The target is an antibiotic biosynthesis monooxygenase from Photobacterium: MIYLLAEIKANSHCIEKAKALLESLIAPTHLEAGCESYKLFADQNEAGLFVMQEVWLSQAHLDAHLESAHFLNFLTTADEYKLFEYVKLRPMNLVG

The starting design is a 91-residue minibinder: NGSYVMSFPAFMLEALLRISGKEVIAALRRVLPGEDLEEKFRLIEELARRGEFREAMREAIRRAKEKYGEKPSLRQVLREVLKVVEERRRQ

Co-folded model of the target and the binder:
């Protein structure tokens, strides 16, 4: 099992577009083999700060996700419109 | 060492090193619309079939960084991909 929190900060003038693009990943990602969880959160206090909570069956499944057509569309659209400032990747261990 | 922060351009470059020639072709169609790239697509597929595409991608990223700085745009990287694949056709 791979447990990952991906914190993603939208640029301040495009928060709604950034949210919509992140949301567009959810349905196609749930159809992928080995996707155990894929949920988008918005921070309650910091505008434009999102977290994708991800659980993958294996590293190979996560690698396939990163190579998917919908993830490539996310990267190309995000870069074209300069939607995001930074990403903070937090691999996690399940404790409970 | 698990957690780290990177700029979105840096995150994009790391992702590009992992994708296949097929995904690069899809990116080219989206980022460079209206250009006739069919011959370049065939060159990319040939390099991928020969197991050479990842090295070509690495070289394109290096060139883009040299020309445009440590955070080149996707468009800048993809234009370097087109140059690298054309050069390798002539070899």
């Amino acid at each position: 099992m791979i447990y990952l929190l991906a914190e993603i900060k939208a640029n301040s003038h495009c928060i709604e577009k950034a949210k919509a693009l992140l949301e567009s990943l959810i349905a196609p990602t749930h159809l992928e083999a080995g996707c155990e969880s894929y949920k988008l959160f918005a921070d309650q206090n910091e505008a434009g700060l999102f977290v994708m909570q991800e659980v993958w069956l294996s590293q190979a499944h996560l690698d396939a996700h990163l190579e998917s057509a919908h993830f490539l569309n996310f990267l190309t659209t995000a870069d074209e419109y300069k939607l995001f400032e930074y990403v903070k990747l937090r691999p996690m261990n399940l404790v409970g | 060492n698990g957690s780290y922060v990177m700029s979105f351009p840096a995150f994009m470059l790391e992702a590009l090193l992992r994708i296949s020639g097929k995904e690069v072709i899809a990116a080219l169609r989206r980022v460079l619309p209206g250009e006739d790239l069919e011959e370049k697509f065939r060159l990319i597929e040939e390099l991928a079939r020969r197991g050479e595409f990842r090295e070509a991608m690495r070289e394109a990223i290096r060139r883009a960084k040299e020309k445009y700085g440590e955070k080149p745009s996707l468009r800048q990287v993809l234009r370097e991909v087109l140059k690298v694949v054309e050069e390798r056709r002539r070899q």

The site combines a helical stretch of the target, including L66, E67, F71, L72, L75, T76 and D79, with a neighboring strand running from E85 to P91. Binder residues Y4, M6 and F8 make main-chain hydrogen bonds to that strand, while binder helices 1, 2 and 5 meet the helical stretch. All structures and outcomes here are computed, so each change in binding is a prediction rather than a measurement. Every design is made from, and compared with, the best so far, called the incumbent.

The first edit is L74D, in binder helix 5, where the leucine rests against target T76 and D79 and hydrogen-bonds to D79 through its backbone. Predicted binding is far weaker, and the binder can no longer be placed reliably. Aspartate probably gives up nonpolar packing while bringing a negative charge up to target D79.

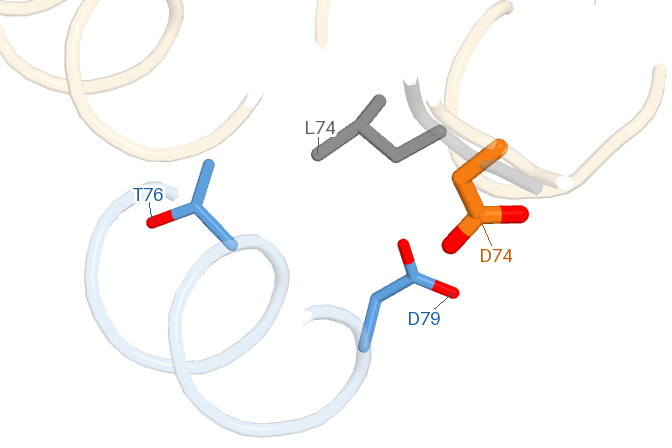
L74D laid onto the earlier pose beside target T76 and D79, with the old side chain gray, the new one orange and target residues blue. The close-ups each come from a single predicted structure, whose polar contacts are dashed; some don't hold up in repeat predictions, and the text doesn't count them.

L74F replaces the same leucine, against target T76 and D79, with an aromatic ring. The calculation strongly disfavors it and finds no dependable binding mode. Since aspartate and phenylalanine both fail, the position seems to need leucine's size and shape as well as its nonpolar character.

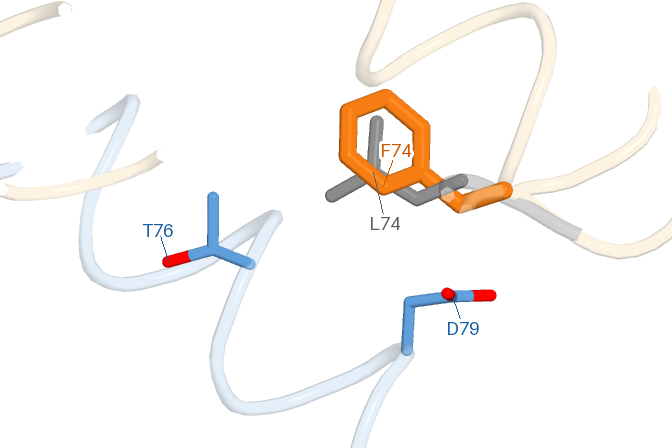
L74F laid onto the earlier pose, with target T76 and D79.

In binder helix 2, R30 lies against target N73, and the next design carries R30H. This is predicted to be very damaging. There is no trustworthy complex to inspect, but a short, rigid imidazole may be unable to stand in for arginine's long, flexible chain.

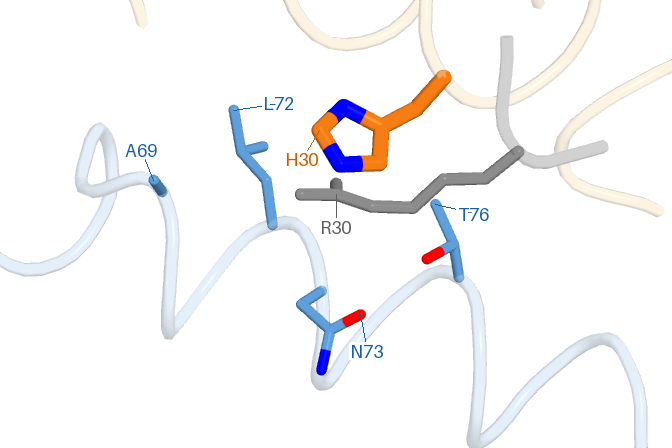
R30H with target A69, L72, N73 and T76.

G2I and R30T come together, changing a binder glycine that only grazes target L89 and P91, and the arginine beside target N73. The design ranks far worse, and its placement is uncertain. Threonine is short and its branching suits helices poorly, but either edit could be responsible.

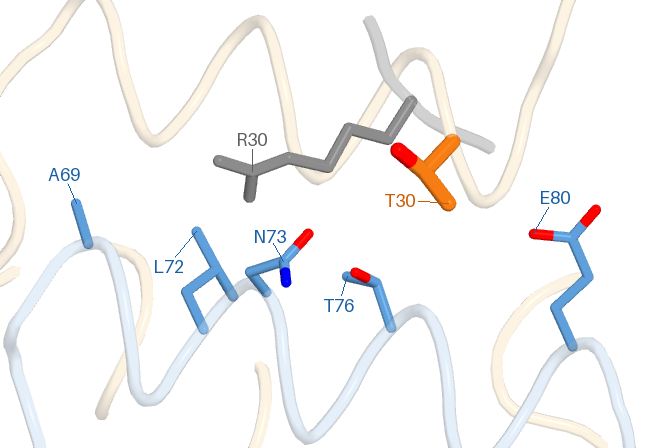
R30T laid onto the earlier pose, with target A69, L72, N73, T76 and E80.

M12R alters a methionine in binder helix 1 that leans on target D79. Predicted binding is much weaker. Although arginine could in principle pair with the aspartate, no convincing complex forms. Target L75 is also close, so the spot may be too nonpolar for a charged group.

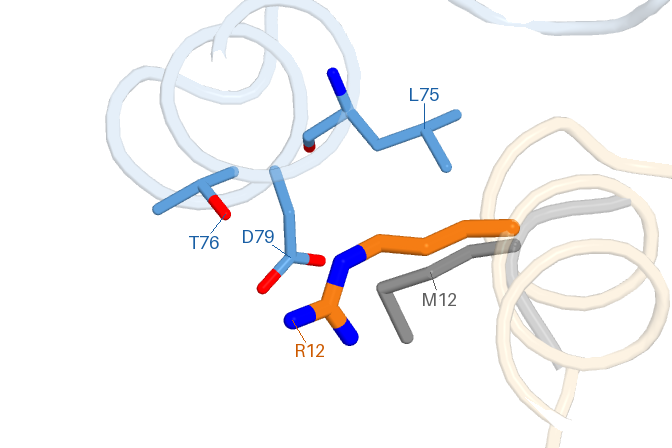
M12R with target L75, T76 and D79.

Also in helix 1, F11M is paired with R18K. Binder F11 sits among target F71, L75 and V87, whereas R18 just brushes target L66 and E67. The pair is heavily disfavored by the calculation, leaving the binder without a well-defined position. Losing the ring from a hydrophobic cluster is the likelier cause, though the edits are not separated.

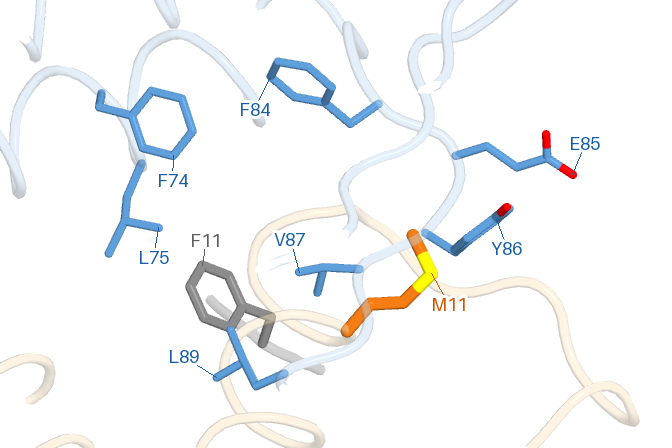
F11M with target F74, L75, F84, E85, Y86, V87 and L89.

R30A with V31F shortens the binder arginine at target N73 and enlarges a valine that scarcely reaches target T76. The design ranks worse, so the starting sequence remains the incumbent. Binder F31 does meet T76, but A30 has no lasting contact and A27 comes away from target L72. The added ring apparently fails to make up for what helix 2 loses.

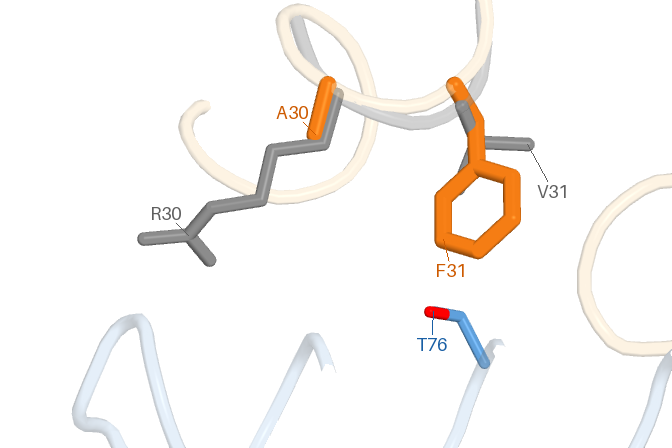
R30A and V31F near target T76, with the old binder laid onto the new pose.

A27L enlarges the helix 2 alanine that touches target L72. Predicted binding is far stronger, and this design becomes the incumbent. The leucine keeps the same partner, and the backbone of binder S20 gains a hydrogen bond to target E67. Leucine plausibly fills space that a methyl group leaves open, burying more of L72 and helping the nearby binder loop settle.

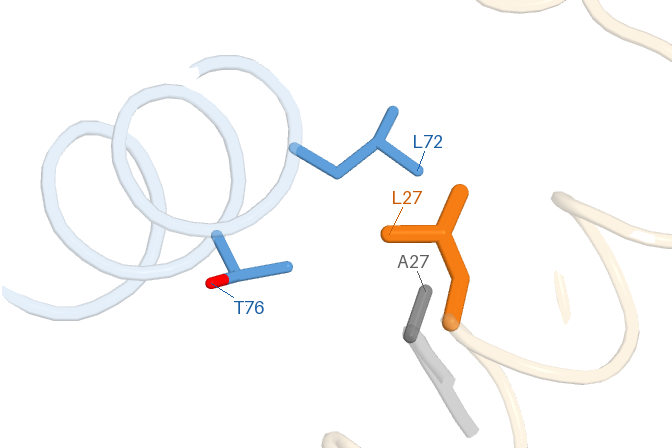
A27L with target L72 and T76.

With L27 in place, V5E puts a charge in the binder's N-terminal segment, where valine lies across target Y86 and K88. The edit is predicted to be tolerated, with about the same ranking, and is not kept. Glutamate touches the same residues and shows no salt bridge to the lysine. Its methylene groups may supply all the packing needed here.

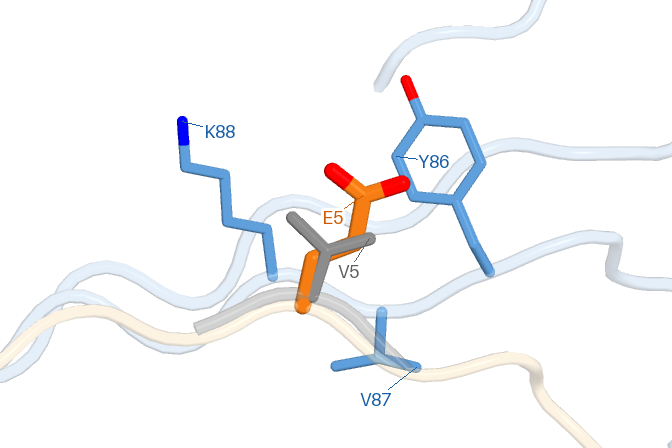
V5E with target Y86, V87 and K88.

The next design combines F8L and L74N. Binder F8 nestles among target I8, F74, A78, F84 and V87, with a main-chain hydrogen bond to E85, while binder L74 covers target T76 and D79. It ranks far worse, with no reliable arrangement of the two chains. Leucine may underfill the pocket around F8, but given the earlier results at position 74, L74N alone could account for the loss.

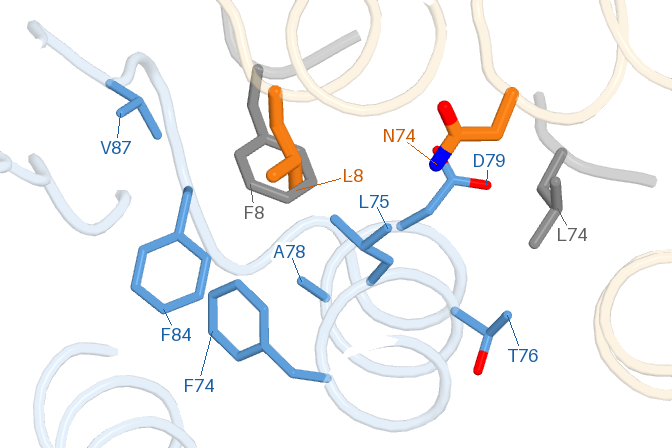
F8L and L74N with target F74, L75, T76, A78, D79, F84 and V87.

E23W exchanges the helix 2 glutamate that contacts target E67 and L72 for tryptophan. The calculation disfavors it. The indole touches the same pair, and binder S20 even adds a hydrogen bond to E67, so the contacts do not explain the result. The ring may simply be too bulky.

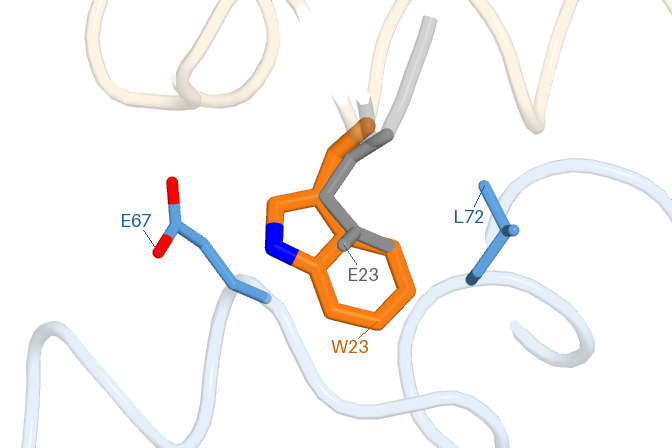
E23W with target E67 and L72.

R30M returns to the binder arginine lying against target N73. It is predicted to be advantageous and joins L27 in the incumbent. Methionine lies against target L72 and T76 instead, and binder V31 now meets T76 too. Meanwhile binder F11 loses touch with target L75, and binder E23 sits near the like charge of target E67. A long, flexible, nonpolar chain seems to extend the patch around L72, which also fits the poorer designs carrying the shorter histidine, threonine or alanine.

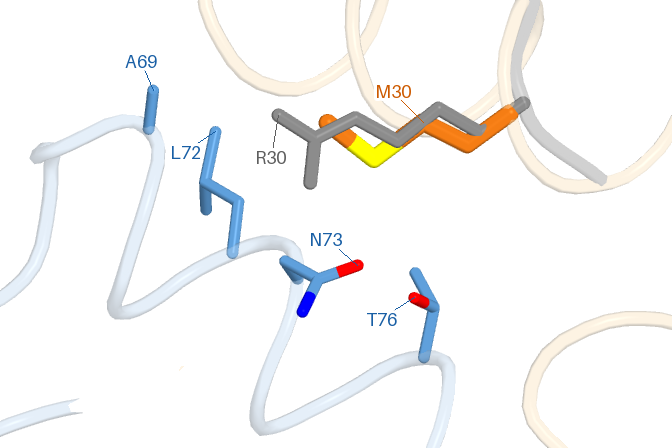
R30M with target A69, L72, N73 and T76.

A15V and E23A are then made together. Binder A15 is only in marginal contact with target F71 and L75, and binder E23 touches target L72 and the similarly charged E67. Predicted binding is stronger, and both edits are carried forward. V15 now rests on F71, and A23 stays against E67. Binder F8 and M12 both pick up target L75, and binder I19 reaches target L66. Better hydrophobic filling and relief of charge repulsion are both plausible, and neither edit can be credited alone.

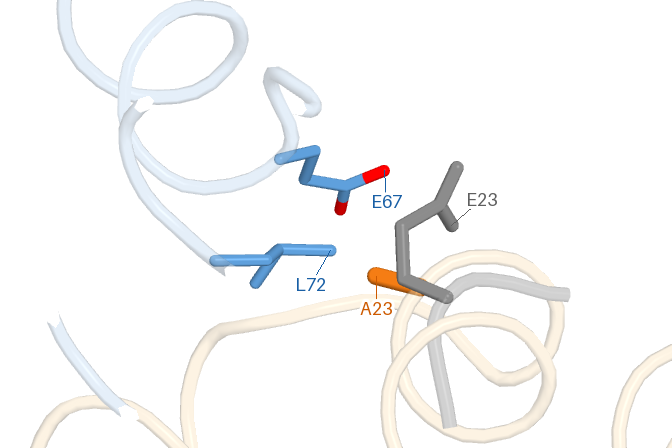
E23A with target E67 and L72.

A23N puts an amide in place of that new alanine beside target E67. The design ranks worse. Asparagine hydrogen-bonds to E67 and touches target L72, and binder M30 reaches target N73, but binder I19 parts from target L66. The hydrogen bond may not repay the cost of stripping water from the amide and disturbing the loop's packing.

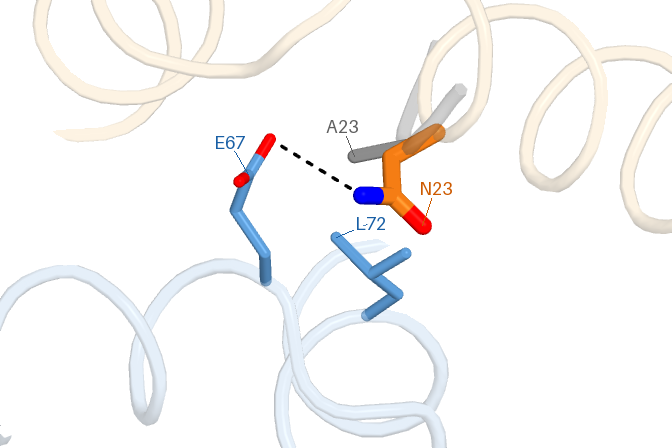
A23N with target E67 and L72.

I19N and S20H alter the loop between binder helices 1 and 2. I19 lies over target L66 and E67, and S20 hydrogen-bonds to E67 through both backbone and side chain. The combination is predicted to be severely damaging. N19 makes only glancing contact with target L66, E67 and L72, and H20 retains just the backbone bond. The loss of nonpolar packing, of the serine hydroxyl's bond, or of both probably explains the drop.

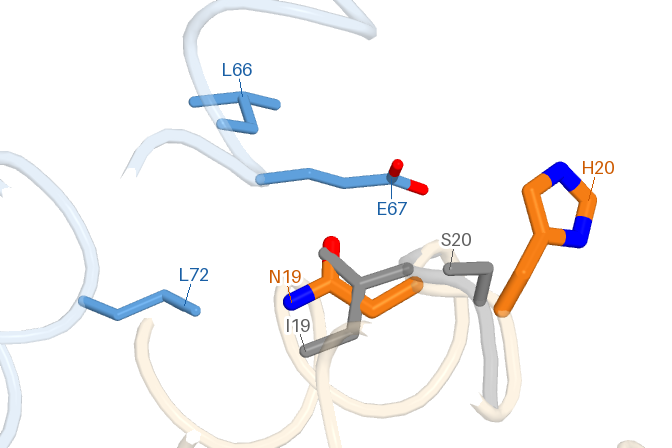
I19N and S20H with target L66, E67 and L72.

Near the binder's N terminus, S3K lengthens a serine that in the incumbent only skims target L89 and R90. Predicted binding is essentially unchanged, and the incumbent stands. The lysine lies along target K88, a peripheral contact between like-charged residues that probably offers little net gain.

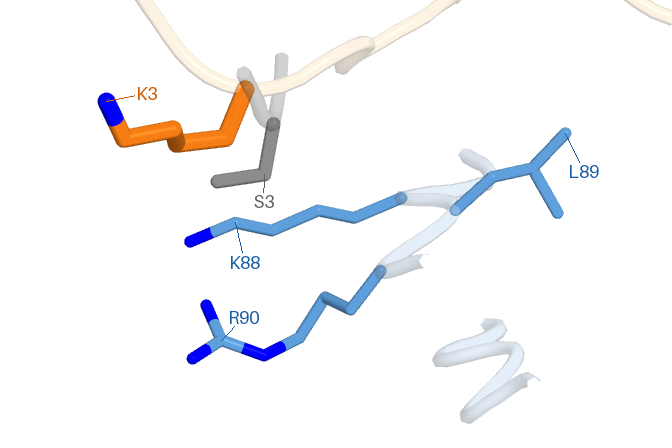
S3K with target K88, L89 and R90.

F8R is combined with A23S. Binder F8 is surrounded by target I8, F74, L75, A78, F84 and V87 and bonds to the E85 backbone, while binder A23 touches target E67. The design is disfavored by the calculation, and the binder shifts. R8 lies on target Y86, S23 hydrogen-bonds to the backbone of target L66, and binder F11 moves against target I8, F74 and L75. Along the strand, binder V5 loses target Y86 and K88, and binder M6 loses its main-chain bond to target V87. It looks as though arginine avoids the hydrophobic pocket and F11 partly fills in at the expense of strand pairing, though A23S may contribute.

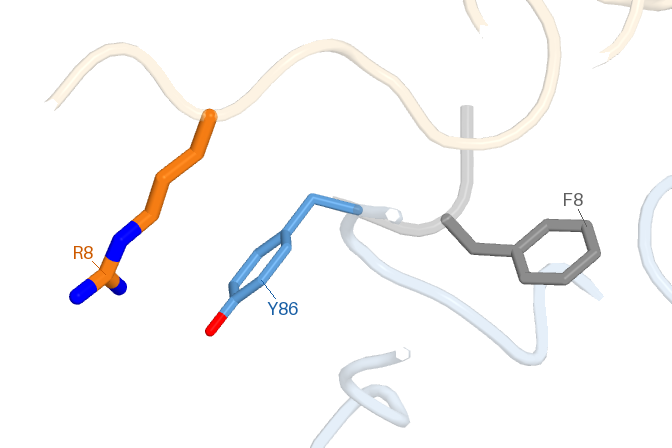
F8R beside target Y86, with the old binder laid onto the new pose.

The best design overall carries A15V, E23A, A27L and R30M, and has a confidently modelled interface and far stronger predicted binding than the start: NGSYVMSFPAFMLEVLLRISGKAVIALLRMVLPGEDLEEKFRLIEELARRGEFREAMREAIRRAKEKYGEKPSLRQVLREVLKVVEERRRQ

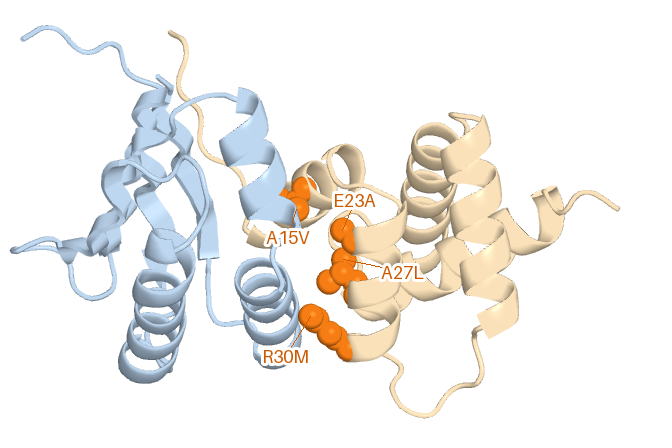
The whole final complex, with the target pale blue, the binder pale orange and side chains that differ from the start as orange spheres.

Against this target, the predictions favor a binder that pairs with the strand and covers the adjoining hydrophobic surface with closely fitted side chains. Binder M6 and F8 supply main-chain bonds to target V87 and E85. The rings of binder F8 and F11 sit between the target's helix and strand, flanked by binder M12 on target L75 and binder V15 on target F71, although the case for those rings rests on paired edits. The clearest gains come from leucine at binder position 27, against target L72, and methionine at 30, against target L72 and T76. Binder position 74 does best as leucine.

Around target L66 and E67, the favored binder keeps a nonpolar I19, a hydrogen-bonding S20 and a small, neutral alanine at 23, with its R18 forming a salt bridge to target D63 nearby. Binder positions 3 and 5 accept the charged residues tried, without predicted benefit. The calculations argue against charge at binder positions 12 and 74 and probably 8, an aromatic ring at 74, short side chains at 30, and tryptophan or asparagine at 23, even when they bring an extra hydrogen bond.